User: The target is DNA polymerase III subunit chi from Sphingomonadaceae: MARVDFYHLTRDPAPLVLARLAERVLTSGDRLLVVSGERAISETVDAALWAAIPESFLAHMPAGSPLAEQVHEPVILADNLELVGPSAPSIVALADGQWRDEALGFARTLFLFDGSRIDEARAAWRSLSKREGISCHYWKQDDAGRWKEGP

The starting binder is a nanobody: QVQLVESGGGLVQAGGSLRLSCAASGNLYNIDAVGWYRQTPGSQRELVATIEDKNVFGAGNTNYVDSVKGRFTISGDNAKNTVYLQMSSLKPEDTAVYYCNLEREDEEYDSFINYWGQGTQVTVSS

Structure prediction before any mutation:
């Protein structure tokens, strides 16, 4: 069964939220593939992961590094979902607000999006939430910044 | 908060007709779509027909999967909060459990909530 978590970014930006999610993924003993089609987003995520490292080490290679050189890193930064097979991470984060059906090949997808992508996210929710074998979860921050799961 | 009760399934011979009903009750505000899905063992539920947009129990926009176009008709009754599926020219491949679905918009979380009925069996014998 595939799990998809929809993170509606209403307060914190994607790189900050992603750095925190990456720490949780690595603490659980899992690895993370981070996907963005926009280099600026990948570079900002790269910087956010480095800013988190002084207190916890989030090992990764710089944004833009070849996938073949990253395949064993705890966090892999890529612009596509072509990394597959037994050595691929089981968890993927979509950091640019663009839904990609190929993400369903992963055990868990972290789909991060903001208000500029809300219509695309709602369309993805409609489609995915009616599919058997897919568990969809919707998260939004409250006024105190705490992540709360919706119905 | 929303309950869906399907009825009207049963055994019918190929070429025959059947009418399914789905009565909705509870809090029926912000309904975005209602419709019928069907499922055979070992397969995903597939869309059959929907009524979307405003007034889903009345004159909303209808959509059908290609395999049932011209044979099935979805309609609603606002007074009874009920949606129907009129099935004609039934084929053995229409044999499935038919589920009613109601989609509510959740404005607080900007998501959609799905409600499903228990399903009603339709069996088409050759």

How does it sit on the target?

Model: Mostly through CDR3, numbering each chain sequentially rather than by an antibody scheme. Binder residues 109 to 114 run across the target's helix carrying R122, W125, R126, S129 and K130, and over nearby Y138, K140 and P151. The binder's D32, E103, E105 and D110 pair with basic target residues, while its framework residues Q39, Q44 and R45 meet the target's E132. All structures and binding outcomes here are computed, and none is confirmed by measurement.

User: Call the best design so far the parent. Is a mutant with Y109→A and F112→I a worse binder than the parent?

Model: Yes, it is predicted to bind far worse. In CDR3, Y109 lies against the target's Y138, K140 and E149 to P151, while F112 rests on the target's R122, W125 and R126. The mutant has no reliable pose. Losing both broad rings plausibly removes much of the buried surface, though their shares can't be separated.

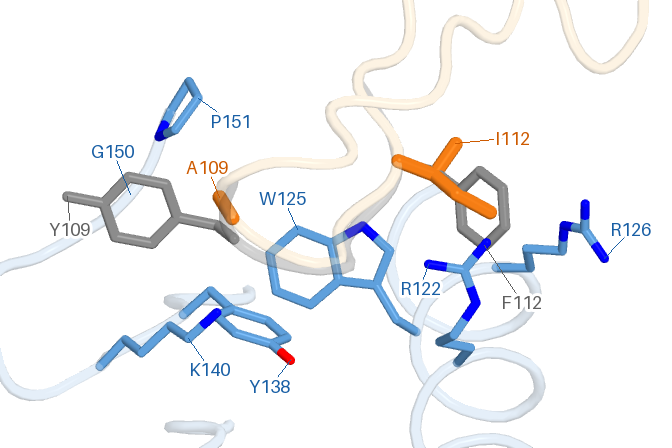
Y109→A and F112→I overlaid on the parent's pose near the target's W125 and Y138, with old side chains gray, new ones orange and target residues blue. Each close-up shows one of several predicted models, with close polar atoms joined by dashes; the discussion ignores those that don't recur across predictions.

User: Is D32→Q likely to gain or lose affinity?

Model: Likely neither; affinity probably holds. D32 in CDR1 forms a salt bridge with the target's R126, which neutral glutamine only grazes. That charge pair seems dispensable, and the parent stays.

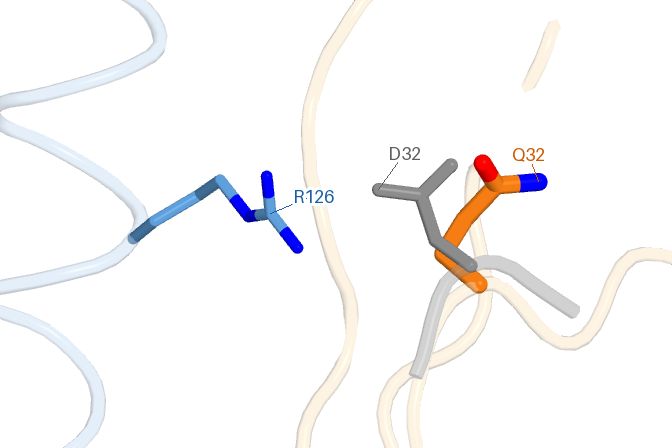
D32→Q beside the target's R126.

User: Suppose I order D106→S with N114→D. Does it bind better or worse?

Model: Worse; predicted binding drops sharply. In CDR3, D106 rests against the target's P151, and N114 hydrogen-bonds to the target's S129 and K130. One change removes a negative charge and the other adds one. With no dependable placement for the mutant, I can't say which matters.

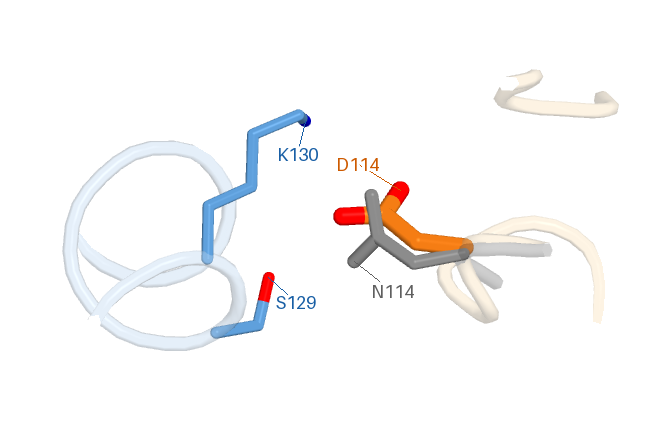
N114→D overlaid on the parent's pose, by the target's S129 and K130.

User: Is the interaction likely to be reinforced by D32→N?

Model: Yes, likely reinforced by a large margin, and this mutant becomes the parent. Asparagine gives up the salt bridge and scarcely reaches the target's R126, but the binder's E52 in CDR2 now pairs with that arginine. E52 may be the better partner. Removing the charge can't be the whole explanation, since glutamine brings no gain; asparagine's shorter side chain may matter too.

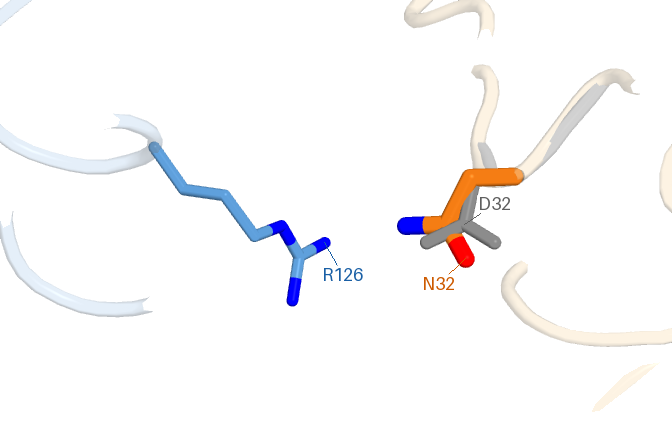
D32→N beside the target's R126.

User: With N32 carried forward, do Y109→L and F112→L make a worse binder?

Model: Yes, a far worse one in the prediction, with no convincing pose. Leucine keeps both positions hydrophobic but lacks the flat faces that Y109 lays on the target's Y138 and P151 and F112 lays on its W125. Hydrophobicity alone appears insufficient in at least one position.

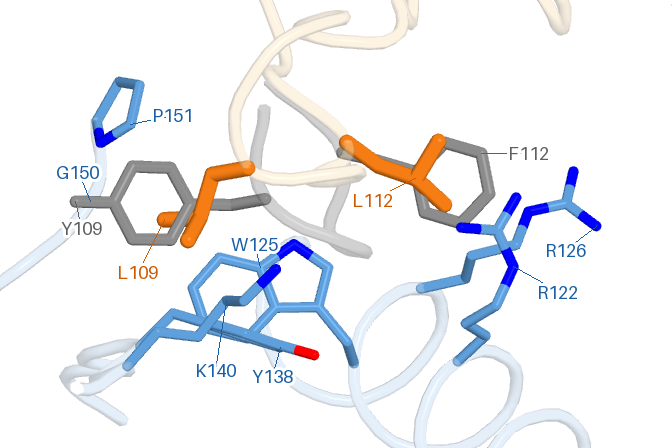
Y109→L and F112→L overlaid on the parent's pose, near the target's W125, R126, Y138 and P151.

User: Should I expect S111→D with F112→A to gain or lose affinity?

Model: Expect a large loss. The binder's S111 sits against the target's W125 and Y138, where a carboxylate would probably be costly to bury. Alanine also removes the F112 ring from the target helix. Either could explain why the mutant finds no clear binding position.

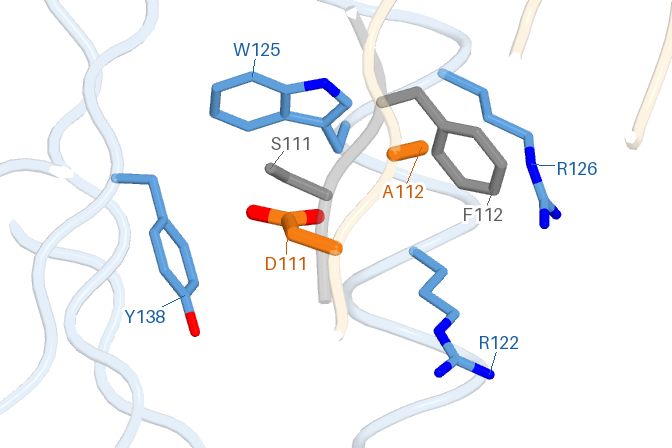
S111→D and F112→A near the target's R122, W125, R126 and Y138.

User: Would S111→P on its own bind better or worse than the parent?

Model: Worse; computed binding falls steeply, and the pose is uncertain. Proline restricts the backbone and removes its amide hydrogen. That may distort the stretch of CDR3 that holds serine against the target's W125 and Y138.

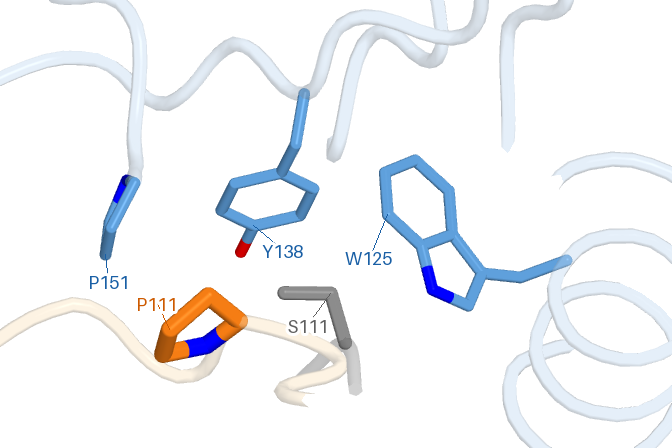
S111→P near the target's W125, Y138 and P151.

User: Are D110→E and I113→P likely to strengthen the interaction?

Model: No, they likely undermine it severely, leaving no trustworthy pose. In the parent's CDR3, D110 hydrogen-bonds to the target's H8, touches its I118, makes a backbone hydrogen bond with its Y138 and pairs with its K140. The binder's I113 leans on the target's P151. Glutamate keeps the charge but may overreach, while proline may bend the loop; neither is isolated here.

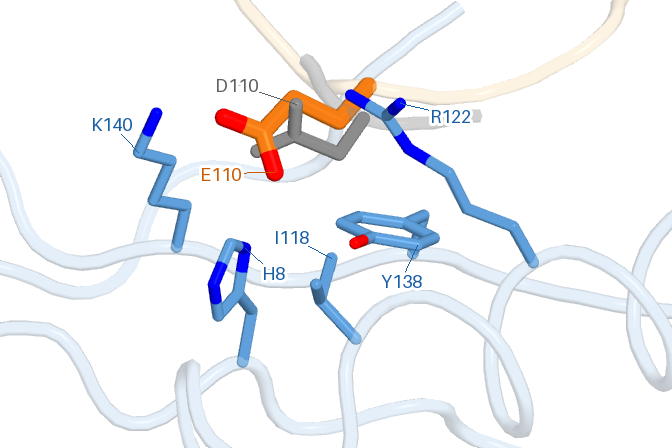
D110→E among the target's H8, I118, R122, Y138 and K140.

User: Is the binder worse after Y29→S and E108→R?

Model: Yes, it is predicted to bind worse. Position 29 in CDR1 makes no lasting target contact with either residue. Position 108 in CDR3 keeps its backbone hydrogen bond to the target's K140, but the binder's I113 loses touch with the target's P151. Reversing the charge near a basic surface may hurt, or losing the tyrosine may reshape the binder; the contacts don't settle it.

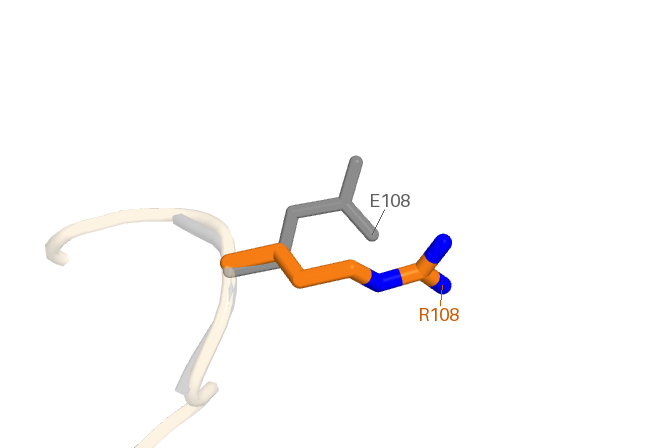
E108→R, with no target residue close enough to be drawn.

User: How would you assess F112→Y for affinity?

Model: It is likely to lose a great deal. Tyrosine adds just a hydroxyl, yet no credible pose emerges. The phenylalanine fits against the target's R122, W125 and R126, with a backbone hydrogen bond to W125. I infer a snug site with little tolerance for extra length or a buried polar group.

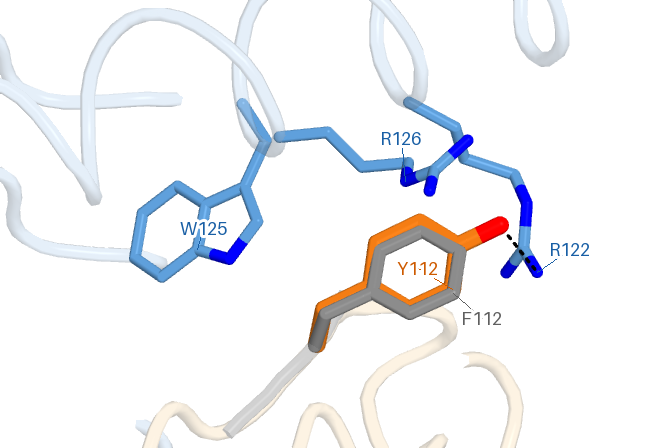
F112→Y against the target's R122, W125 and R126.

User: If I order F112→L with N114→L, does binding get better or worse?

Model: Much worse, by prediction. Leucine at 112 takes the aromatic face away from the target helix, and leucine at 114 can't supply asparagine's side-chain hydrogen bonds to the target's S129 and K130. Both are plausible costs, but the mutant's placement is too uncertain to apportion them.

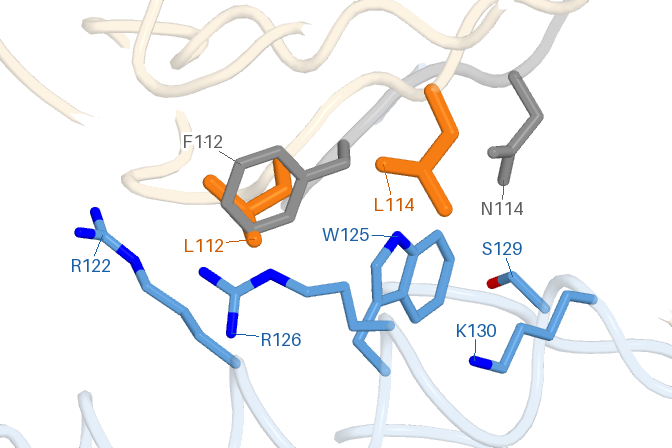
F112→L and N114→L along the target's R122, W125, R126, S129 and K130.

User: Is D110→F likely to reinforce the interaction?

Model: No, it is likely to be badly undermined, and the modelled binder doesn't settle into place. Although the target's I118 offers some nonpolar surface, phenylalanine can't replace aspartate's polar bonds to the target's H8 and K140. Together with the glutamate mutant, this hints that position 110 needs a short polar side chain.

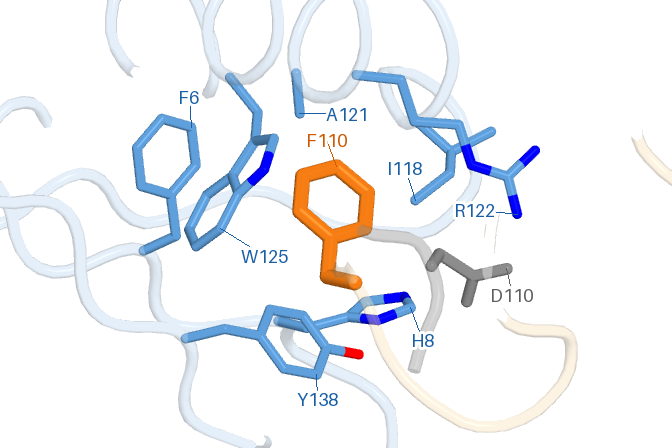
D110→F among the target's F6, H8, I118, W125 and Y138.

User: Do N32→Q and N114→E leave it a worse binder than the parent?

Model: Yes, it is expected to bind far worse, with no well-defined pose. Both side chains grow by a methylene. Glutamine at 32 probably forfeits the earlier gain from asparagine, which only skims the target's R126. Glutamate at 114 could attract the target's K130 but may be too long to bond with its S129 as well.

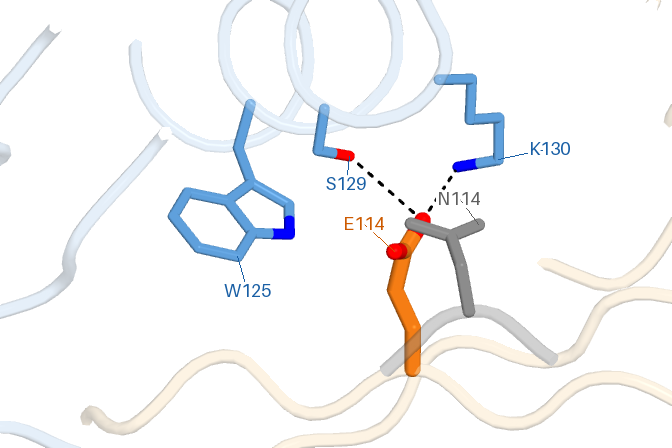
N114→E near the target's W125, S129 and K130.

User: Is a gain or a loss of affinity likely with D106→G?

Model: A large loss is likely, and the pose becomes unreliable. D106 only rests on the target's P151, which hardly explains so big an effect. Since the earlier mutant with serine here also fares poorly, aspartate may help shape CDR3 or complement the target's positive charge.

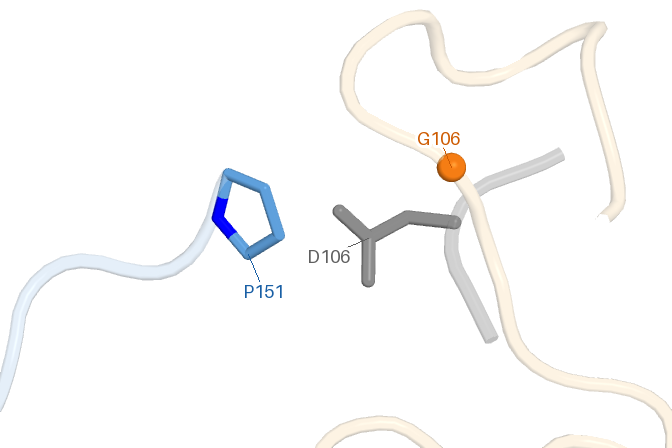
D106→G beside the target's P151.

User: I'm weighing S111→W with I113→V. Better or worse than the parent?

Model: Better; predicted binding improves, and this mutant becomes the parent. Where serine touches the target's W125 and Y138, tryptophan also reaches the target's F113, I118, A121, R122 and P151. Valine keeps isoleucine's contact with P151. The binder gives up some contacts: Q44's packing on the target's E132, E108's backbone bond to its K140 and D110's packing on its H8. Filling a largely hydrophobic hollow plausibly outweighs those losses, though neither change appears alone.

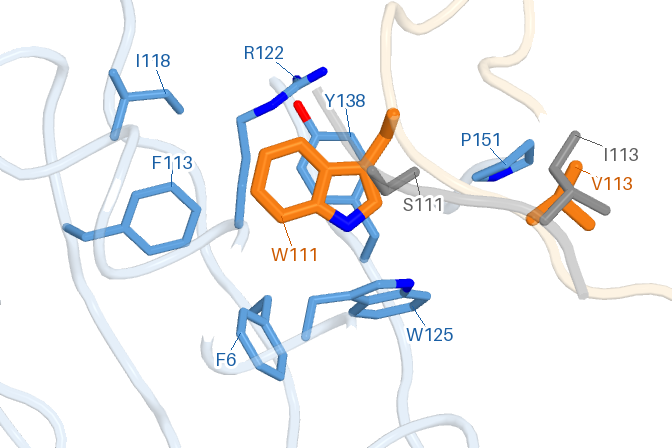
S111→W and I113→V among the target's F113, I118, R122, W125, Y138 and P151.

User: With N32, W111 and V113 in the parent, are F112→W and N114→I likely to reinforce the interaction?

Model: No, they likely weaken it greatly. Tryptophan at 112 keeps the target's R122 and R126 and the backbone bond to its W125, but no longer packs against W125. Isoleucine still touches the target's K130 but loses the hydrogen bonds to it and S129. The binder's Y37 gains a hydrogen bond to K130 and its Q44 packs on the target's E132 again, apparently too little to compensate.

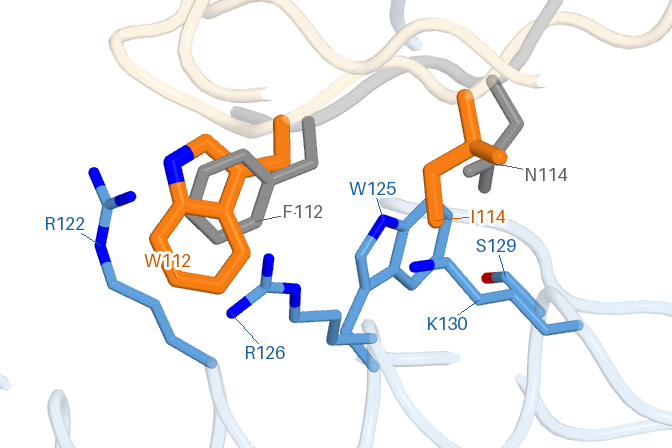
F112→W and N114→I along the target's R122, W125, R126, S129 and K130.

User: Is it a worse binder with N114→D alone?

Model: No, it is predicted to bind about the same, so the parent stays. Aspartate matches asparagine's size, keeps the hydrogen bond to the target's S129 and forms a salt bridge with its K130. That may be offset by the binder's Q39 losing its bond to the target's E132 and F112 losing its backbone bond to the target's W125. The result casts suspicion on D106→S in the earlier pairing, although the parent differs.

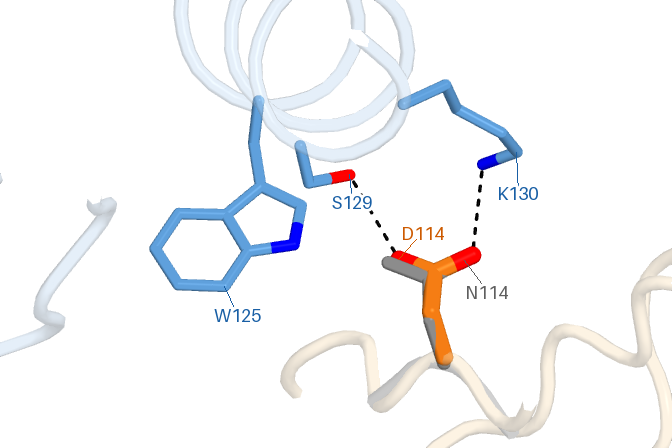
N114→D near the target's W125, S129 and K130.

User: Does E103→D look likely to gain or lose affinity?

Model: It is likely to lose heavily. Both acids at this CDR3 position form salt bridges with the target's R126 and K130, but aspartate packs against K130 instead of R126. Meanwhile the binder's E52 loses the target's R126, its N114 loses the hydrogen bond to K130, and its Q39 loses the target's E132. The shorter side chain seems to pull the surrounding network out of alignment.

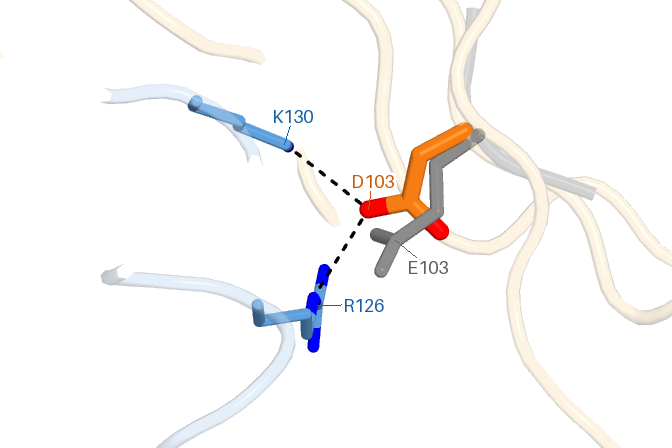
E103→D with the target's R126 and K130.

User: Which design comes out best overall?

Model: The one carrying D32→N, S111→W and I113→V. It is predicted to bind far better than the start, with moderate confidence in the modelled interface.

Its sequence is: QVQLVESGGGLVQAGGSLRLSCAASGNLYNINAVGWYRQTPGSQRELVATIEDKNVFGAGNTNYVDSVKGRFTISGDNAKNTVYLQMSSLKPEDTAVYYCNLEREDEEYDWFVNYWGQGTQVTVSS

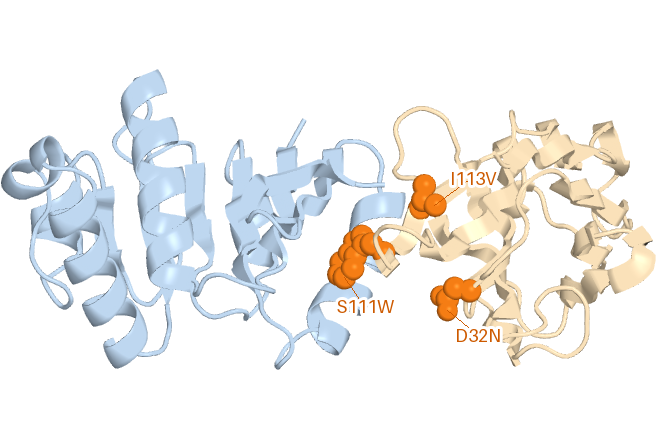
The whole final complex, with the target pale blue, the binder pale orange and side chains that differ from the start as orange spheres.

User: What does this target want from a binder?

Model: The predictions favor an aromatic CDR3 core ringed by acids of the right length. In the binder, that means phenylalanine at 112 against the target's W125, tryptophan at 111 in the hollow beside it, and probably tyrosine at 109 over the target's Y138 and P151. Valine at 113 is enough to touch P151.

Around that core, they favor the binder's E103 reaching the target's R126 and K130, neutral N32 with E52 pairing with R126, aspartates at 106 and 110, and asparagine or aspartate at 114 for the target's S129 and K130. The binder's E105 and its framework contacts with the target's E132 persist, but are never changed directly.

They argue against replacing F112, even with another aromatic, and against proline at 111, glycine at 106, phenylalanine at 110 or aspartate at 103. Longer or hydrophobic residues at 114 also look unfavorable, though that evidence comes only from paired changes.